# Substitutions in a nanobody against a bacterial EthD domain-containing protein

Target, the EthD domain-containing protein: MATLVALYKHPADPKAFDDYYTSTHAPLAKTLEGLRNYEISTGPVATPAGDSPYRLAAMLDFDSLDALKAALGSPHGQKVVGDLANFAQAGVDLLMFDTKPA

Starting nanobody: QVQLVESGGGMVQPGGSLRLSCAASGFTLSYFRMSWVRRAPGKGPEWVSYIYIVIDSIDYADSVKGRFTISRDNAKNTLYLQMNSLKPEDTALYYCARGGPDDDDEDKIIWGQGTQVTVSS

In silico complex, binder last:
Amino acid sequence: MATLVALYKHPADPKAFDDYYTSTHAPLAKTLEGLRNYEISTGPVATPAGDSPYRLAAMLDFDSLDALKAALGSPHGQKVVGDLANFAQAGVDLLMFDTKPA
Amino acid sequence: QVQLVESGGGMVQPGGSLRLSCAASGFTLSYFRMSWVRRAPGKGPEWVSYIYIVIDSIDYADSVKGRFTISRDNAKNTLYLQMNSLKPEDTALYYCARGGPDDDDEDKIIWGQGTQVTVSS
Repeated sequence: MATLVALYKHPADPKAFDDYYTSTHAPLAKTLEGLRNYEISTGPVATPAGDSPYRLAAMLDFDSLDALKAALGSPHGQKVVGDLANFAQAGVDLLMFDTKPA
Repeated sequence: QVQLVESGGGMVQPGGSLRLSCAASGFTLSYFRMSWVRRAPGKGPEWVSYIYIVIDSIDYADSVKGRFTISRDNAKNTLYLQMNSLKPEDTALYYCARGGPDDDDEDKIIWGQGTQVTVSS
């Protein structure tokens, strides 16, 4: 298994960010090839020290890191990643890794 | 406003080196497949190299492998092409581009103005 984690930084306009994510970006991302599971945070993304720099955390699961990279490298995947420029101007941290049962 | 501005071209002797820069504004460079494309006199465009950092994908045309290195500086939002062991056949107008030859929507490729590289004795 492998996971892509997207950590979106606090946007200048939280409502515009949320509206675009829900109406446009998430529907595009749902159709990534090989996507097994797709979850997003609800409410604040917190740390033990209080608030975090992040508005939203997204977790996307694939069969392997190779499958994840193939999905993002495909023509559709490039469009999904490129769509970040339309709403994630404050930035996003993209983290990718293999997973196994602990 | 989306813009790409190339620099670093010039005249150099065979065997010499140049480093091209492409400053990106209006978008985050690391989210996109970025390319260097060259157009030699009387010839069509040739894709030289691309980088898609999200998946650590870098490739080069066979004619430049081992001599050219594509890279980027995310903090400066700038793409680079290091060109070593230059040959007369590398003479061309070099463009930075957002997108690539495999892009399904070629109308969305963003081009810079180009920077001239001339390799001659």

The site was mostly helical. CDR1 lay against target Gly82, Leu84, Ala85 and Val92, CDR2 against target Lys69, Leu72, Gly73, Gln78 and Val81, and CDR3 against target Pro75. Numbering is sequential along each chain, and residues not marked as the target's are the nanobody's. All structures and effects on binding were computed, not measured.

## Serine in place of Thr28, valine in place of Arg33

In CDR1, Thr28 had no steady contact and Arg33 grazed target Gln78. The variant was predicted to bind better and became the parent. Val33 packed against that glutamine, perhaps fitting more easily than a long, charged side chain, while Ser28 stayed free.

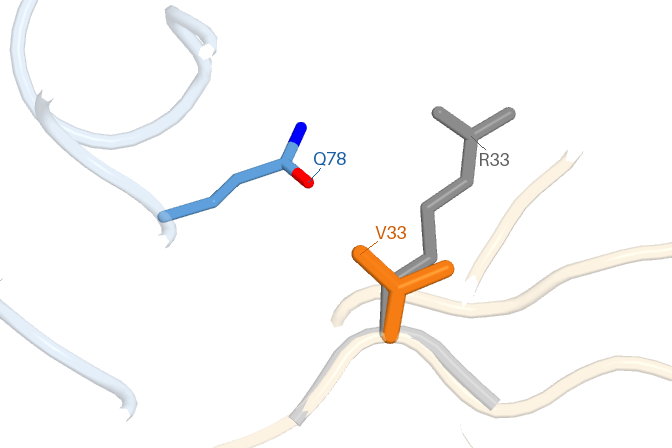
Valine (orange) in place of Arg33 (gray), beside target Gln78 (blue). The close-ups each come from a single predicted structure, whose polar contacts are dashed; some don't hold up in repeat predictions, and the text doesn't count them.

## Serine in place of Val33, arginine of Tyr52, glutamate of Val54, tryptophan of Ile55

Val33 touched target Gln78. In CDR2, Tyr52 hydrogen-bonded to the target's Leu72 backbone, Val54 skimmed hydrophobic residues, and Ile55 rested on target Lys69 and Leu72. Predicted binding was far worse. No reliable pose emerged, possibly because the new charges faced nonpolar surface.

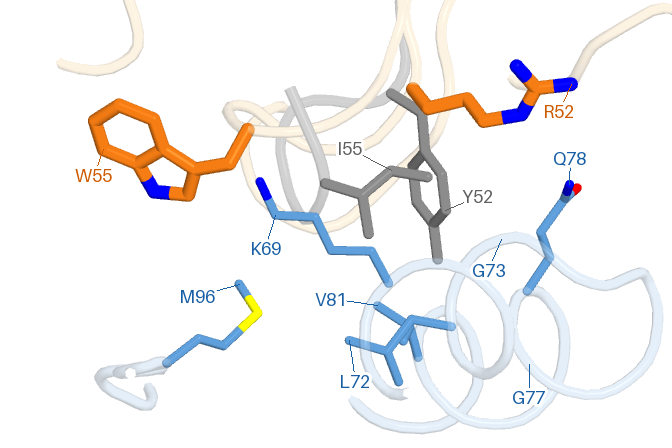
Arginine and tryptophan in place of Tyr52 and Ile55, overlaid on the parent's pose near target Lys69 and Leu72.

## Leucine in place of Tyr31, phenylalanine of Val33, tyrosine of Asp102, arginine of Lys108

Tyr31 touched target Leu84 and Val92, and Val33 target Gln78; the CDR3 pair lacked steady contacts. The substitutions were expected to reduce affinity greatly. The nanobody could not be placed confidently, leaving the cause unclear.

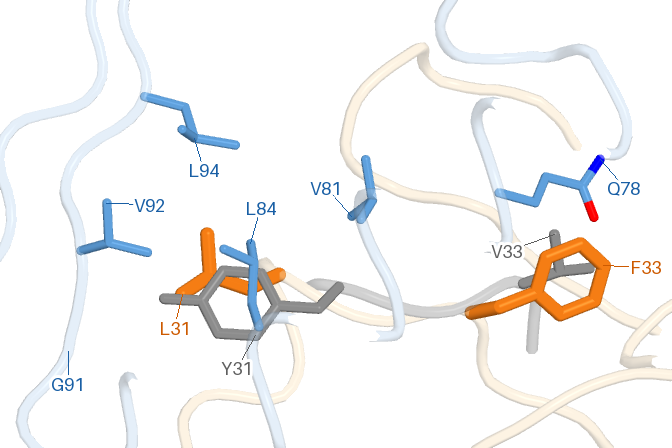
Leucine and phenylalanine in place of Tyr31 and Val33, near target Gln78 and Leu84.

## Lysine in place of Tyr31, tyrosine in place of Phe32

Tyr31 lay on target Leu84 and Val92, and Phe32 on target Gly82 and Ala85. The variant was predicted to bind far more weakly, with no dependable pose. An added charge and hydroxyl may have suited this nonpolar patch poorly.

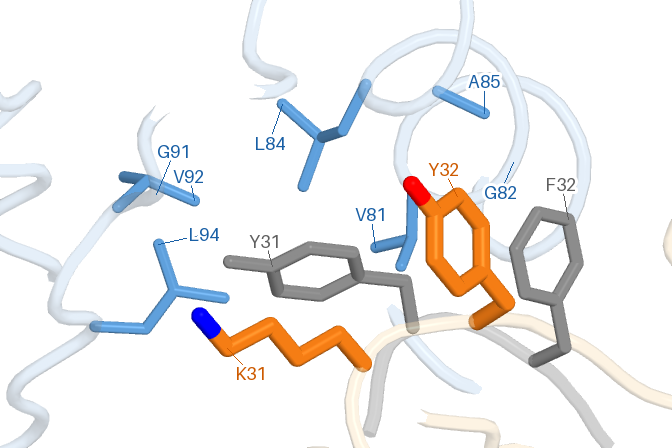
Lysine and tyrosine in place of Tyr31 and Phe32, near target Gly82 and Leu84.

## Leucine in place of Tyr31, phenylalanine in place of Val33

Tyr31 hydrogen-bonded to the target's Val92 backbone, and Val33 met target Gln78. The pair was predicted to destabilize the complex. Leu31 packed against target Val81 and Leu84 without that bond, while Phe33 kept the glutamine contact. Either the lost bond or the added bulk could have been responsible.

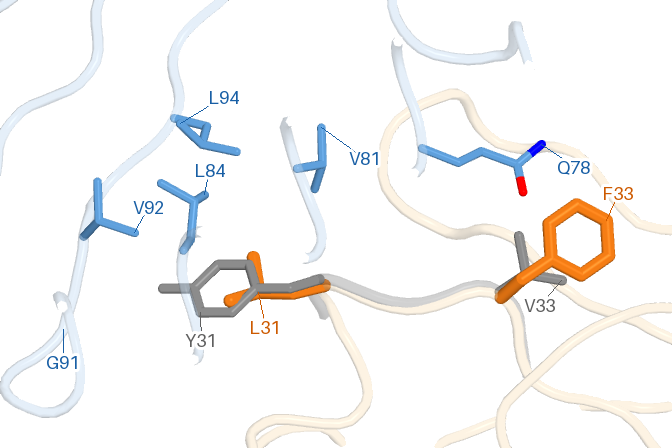
Leucine and phenylalanine in place of Tyr31 and Val33, near target Gln78, Val81 and Val92.

## Phenylalanine in place of Tyr31, tyrosine of Phe32, proline of Asp56, threonine of Asp104

The aromatic pair covered target Gly82, Leu84, Ala85 and Val92, Asp104 brushed target Lys79, and Asp56 was free. Predicted affinity fell sharply, and the pose was uncertain. Relocating a hydroxyl or constraining CDR2 with proline might have disturbed the fit.

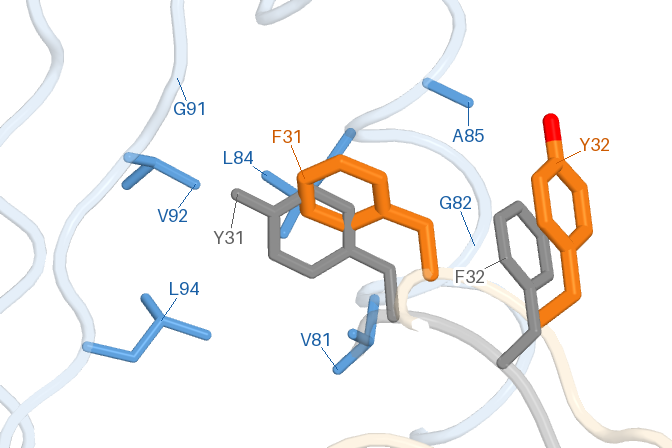
Phenylalanine and tyrosine in place of Tyr31 and Phe32, near target Ala85 and Val92.

## Isoleucine in place of Ser30, leucine of Tyr31, serine of Asp107

Of these, only Tyr31 held the target, at its Leu84 and Val92. The variant was predicted to bind more tightly and became the parent. Leu31 packed against target Val81, Leu84 and Ala85, while Ile30 and Ser107 made no steady contact. Hydrophobic packing on the helix plausibly offset the lost hydrogen bond, although leucine was never tested alone.

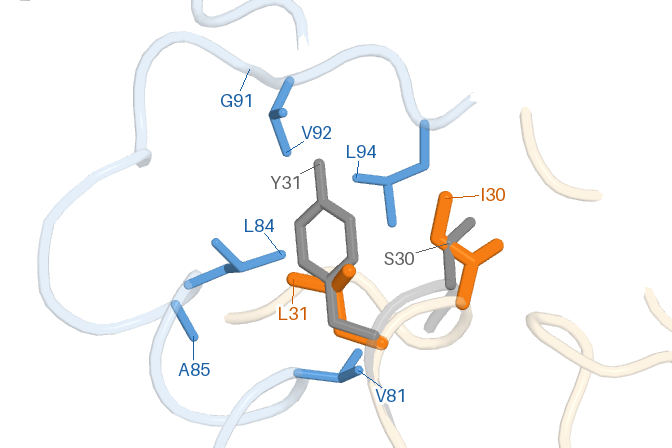
Leucine and isoleucine in place of Tyr31 and Ser30, with target Val81, Leu84 and Ala85.

## Histidine in place of Leu31, tyrosine of Val33, aspartate of Ser107

Leu31 covered target Val81, Leu84 and Ala85, Val33 met target Gln78, and Ser107 was free. Binding was predicted to be much worse. His31 lost the alanine contact, while Tyr33 retained the glutamine. Greater polarity and bulk may have loosened CDR1's fit.

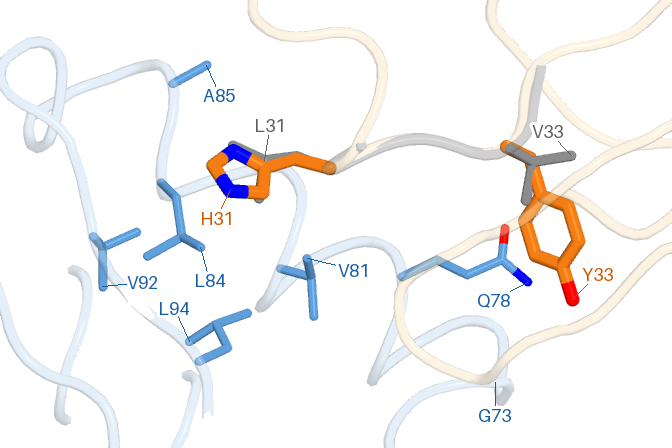
Histidine and tyrosine in place of Leu31 and Val33, near target Gln78 and Ala85.

## Valine in place of Leu31, histidine of Phe32, glutamine of Asp56, histidine of Asp103

Leu31 and Phe32 covered target Val81, Gly82, Leu84 and Ala85; Asp103 grazed target Gln78, and Asp56 was free. Expected affinity dropped steeply. Val31 reached only target Val81, and His32 merely brushed target Gly82, suggesting that smaller side chains could not span the patch.

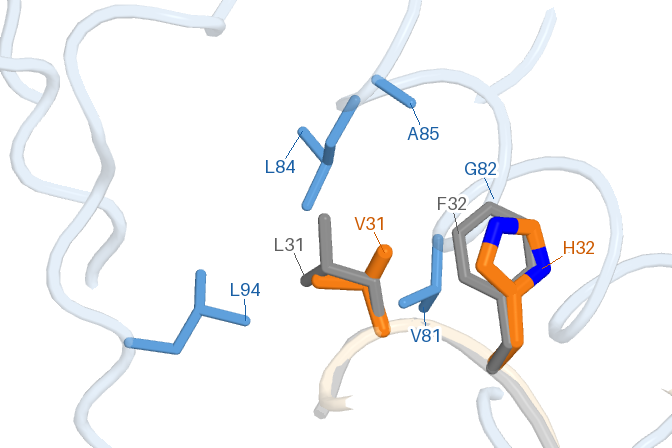
Valine and histidine in place of Leu31 and Phe32, near target Val81 and Gly82.

## Arginine in place of Phe32, aspartate of Tyr52, leucine of Asp56

Phe32 lay over target Gly82 and Ala85, and Tyr52 over target Gly73 and Gln78; Asp56 had no partner. The variant was predicted to bind far worse and lacked a credible pose. Glycines leave helix surface open to flat rings, which charged residues probably replaced poorly.

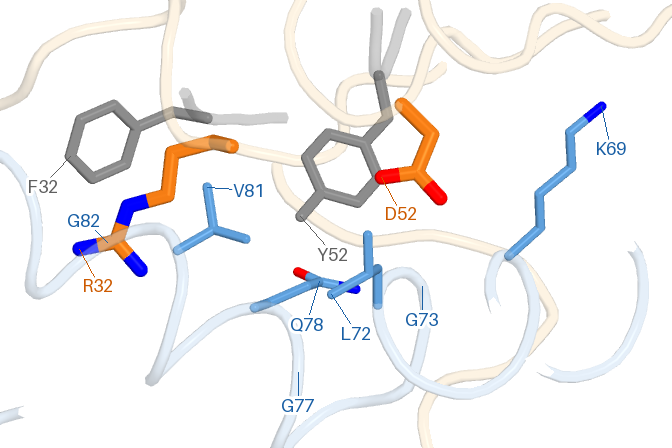
Aspartate and arginine in place of Tyr52 and Phe32, near target Gly73 and Gly82.

## Leucine in place of Phe32 and Tyr52, isoleucine of Val54, asparagine of Asp103

Both rings covered target glycines, Val54 skimmed target Leu72, Val81 and Met96, and Asp103 brushed target Gln78. The substitutions were predicted to destabilize the complex severely. No pose was trustworthy, hinting that hydrophobicity alone could not replace the rings.

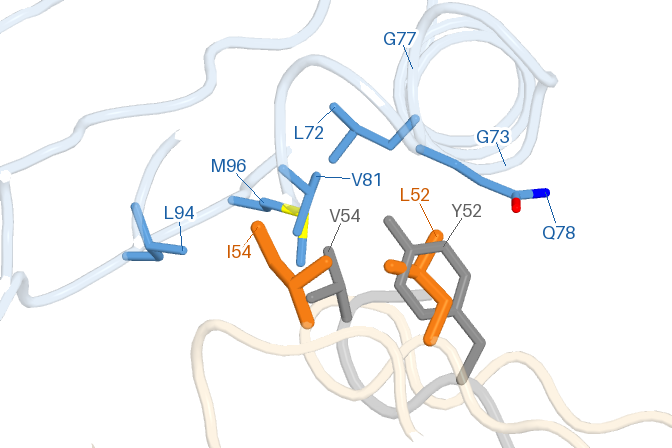
Leucine and isoleucine in place of Tyr52 and Val54, near target Leu72 and Met96.

## Alanine in place of Val54, methionine in place of Asp103

Val54 lightly touched target Leu72, Val81 and Met96, and Asp103 target Gln78. The variant was predicted to bind much more weakly. Ala54 lost the leucine contact and Met103 had no steady partner, small changes that did not explain so large an effect.

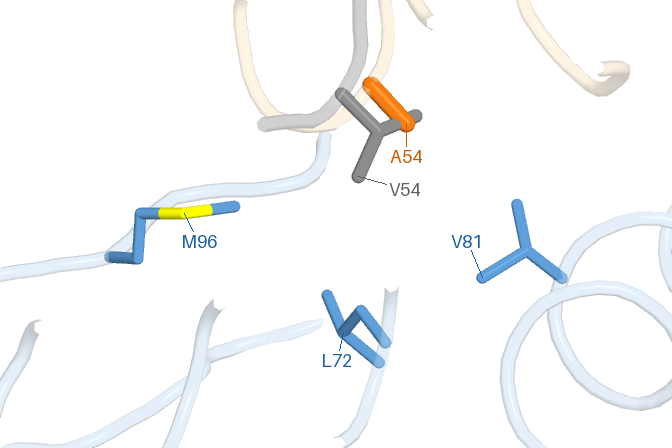
Alanine in place of Val54, near target Leu72, Val81 and Met96.

## Leucine in place of Tyr52, aspartate of Ile55, glutamine of Asp103

Tyr52 and Ile55 converged on target Leu72, while Asp103 skimmed target Gln78. Predicted binding was far weaker, without a settled pose. Removing the tyrosine and putting a charge beside a target leucine were plausible causes.

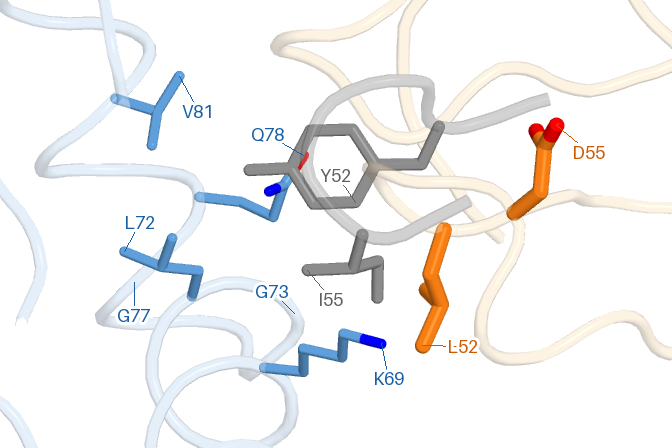
Leucine and aspartate in place of Tyr52 and Ile55, near target Lys69 and Leu72.

## Serine in place of Ile30, phenylalanine in place of Val33

Ile30 had no steady partner, and Val33 touched target Gln78. The pair was expected to reduce affinity greatly. Phe33 kept that contact, but Leu31 lost target Val81 and Ala85, so either substitution may have shifted the loop.

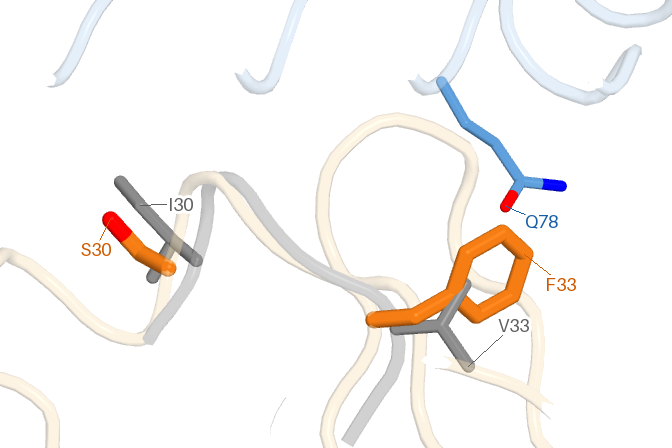
Phenylalanine and serine in place of Val33 and Ile30, with target Gln78.

## Phenylalanine in place of Tyr52, asparagine in place of Ile55

Tyr52 hydrogen-bonded to the backbone of target Leu72, and Ile55 packed against that residue and target Lys69. The variant was predicted to bind far worse. Phe52 touched target Gly73, Gln78 and Val81. Asn55 hydrogen-bonded to the backbone of target Lys69, and Asp56 gained a salt bridge to that lysine. These gains apparently could not compensate for releasing target Leu72.

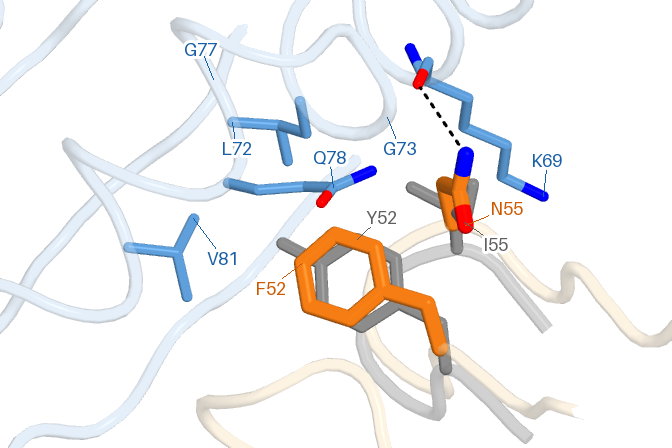
Phenylalanine and asparagine in place of Tyr52 and Ile55, near target Lys69 and Leu72.

## Arginine in place of Tyr52, leucine of Ile55, glutamate of Asp103

Tyr52 and Ile55 held target Lys69, Leu72, Gly73 and Gln78; Asp103 grazed the last. Computed binding was much worse, with no reliable placement. Flexible, charged arginine may have been a poor substitute for the ring.

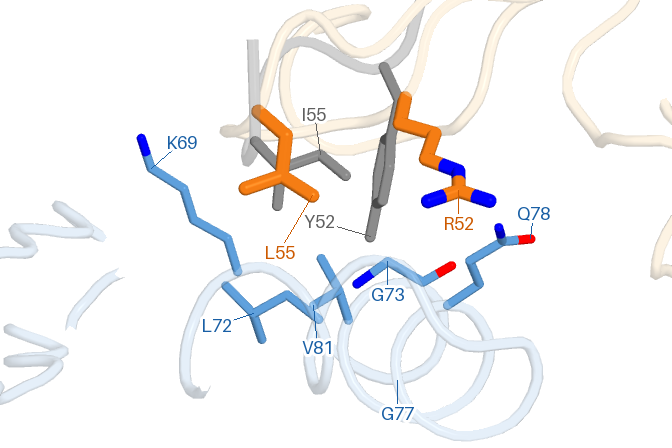
Arginine and leucine in place of Tyr52 and Ile55, near target Leu72 and Gly73.

## Isoleucine in place of Leu29, aspartate of Gly100, arginine of Asp102, glutamate of Lys108

None of these residues steadily touched the target. The substitutions were expected to enhance affinity and were kept. The new residues also lacked steady partners, so contacts did not explain the gain.

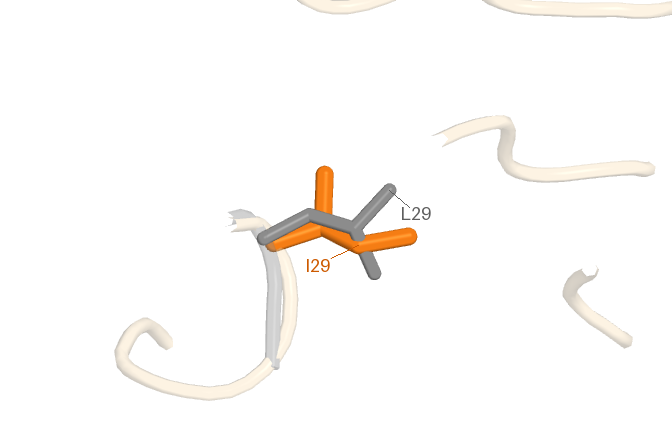
Isoleucine in place of Leu29, with no target residue close enough to draw.

## What the predictions favored

That last variant was the best overall: QVQLVESGGGMVQPGGSLRLSCAASGFSIILFVMSWVRRAPGKGPEWVSYIYIVIDSIDYADSVKGRFTISRDNAKNTLYLQMNSLKPEDTALYYCARGDPRDDDESEIIWGQGTQVTVSS

It retained Ser28, Ile29, Ile30, Leu31, Val33, Asp100, Arg102, Ser107 and Glu108. It was predicted to bind far better than the starting nanobody, with moderate confidence in the modelled interface.

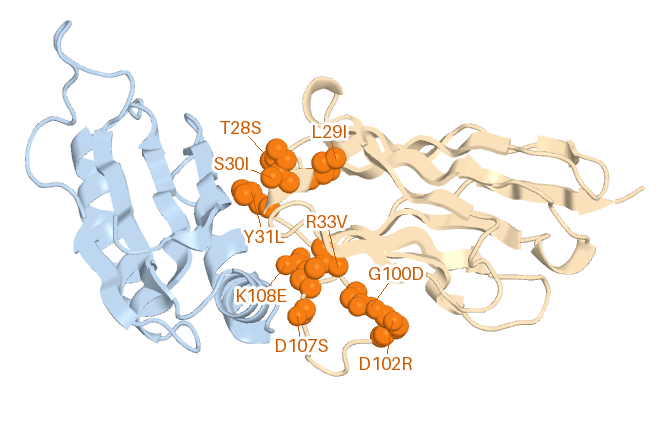
The final complex, with the target pale blue, the nanobody pale orange and substituted side chains as orange spheres.

CDR1 and CDR2 carried the interface. In CDR1, the predictions favored leucine at 31 against target Val81, Leu84 and Ala85, phenylalanine at 32 over target Gly82 and Ala85, and compact valine at 33 beside target Gln78. In CDR2, they favored tyrosine at 52, offering both a ring and a hydrogen bond to the target's Leu72 backbone, and hydrophobic isoleucine at 55 against target Lys69 and Leu72.

They disfavored charged or strongly polar replacements at 31, 32, 52 and 55, aromatic bulk at 33, and variants that replaced Val54. Because substitutions always came in groups, each of these preferences remained an inference.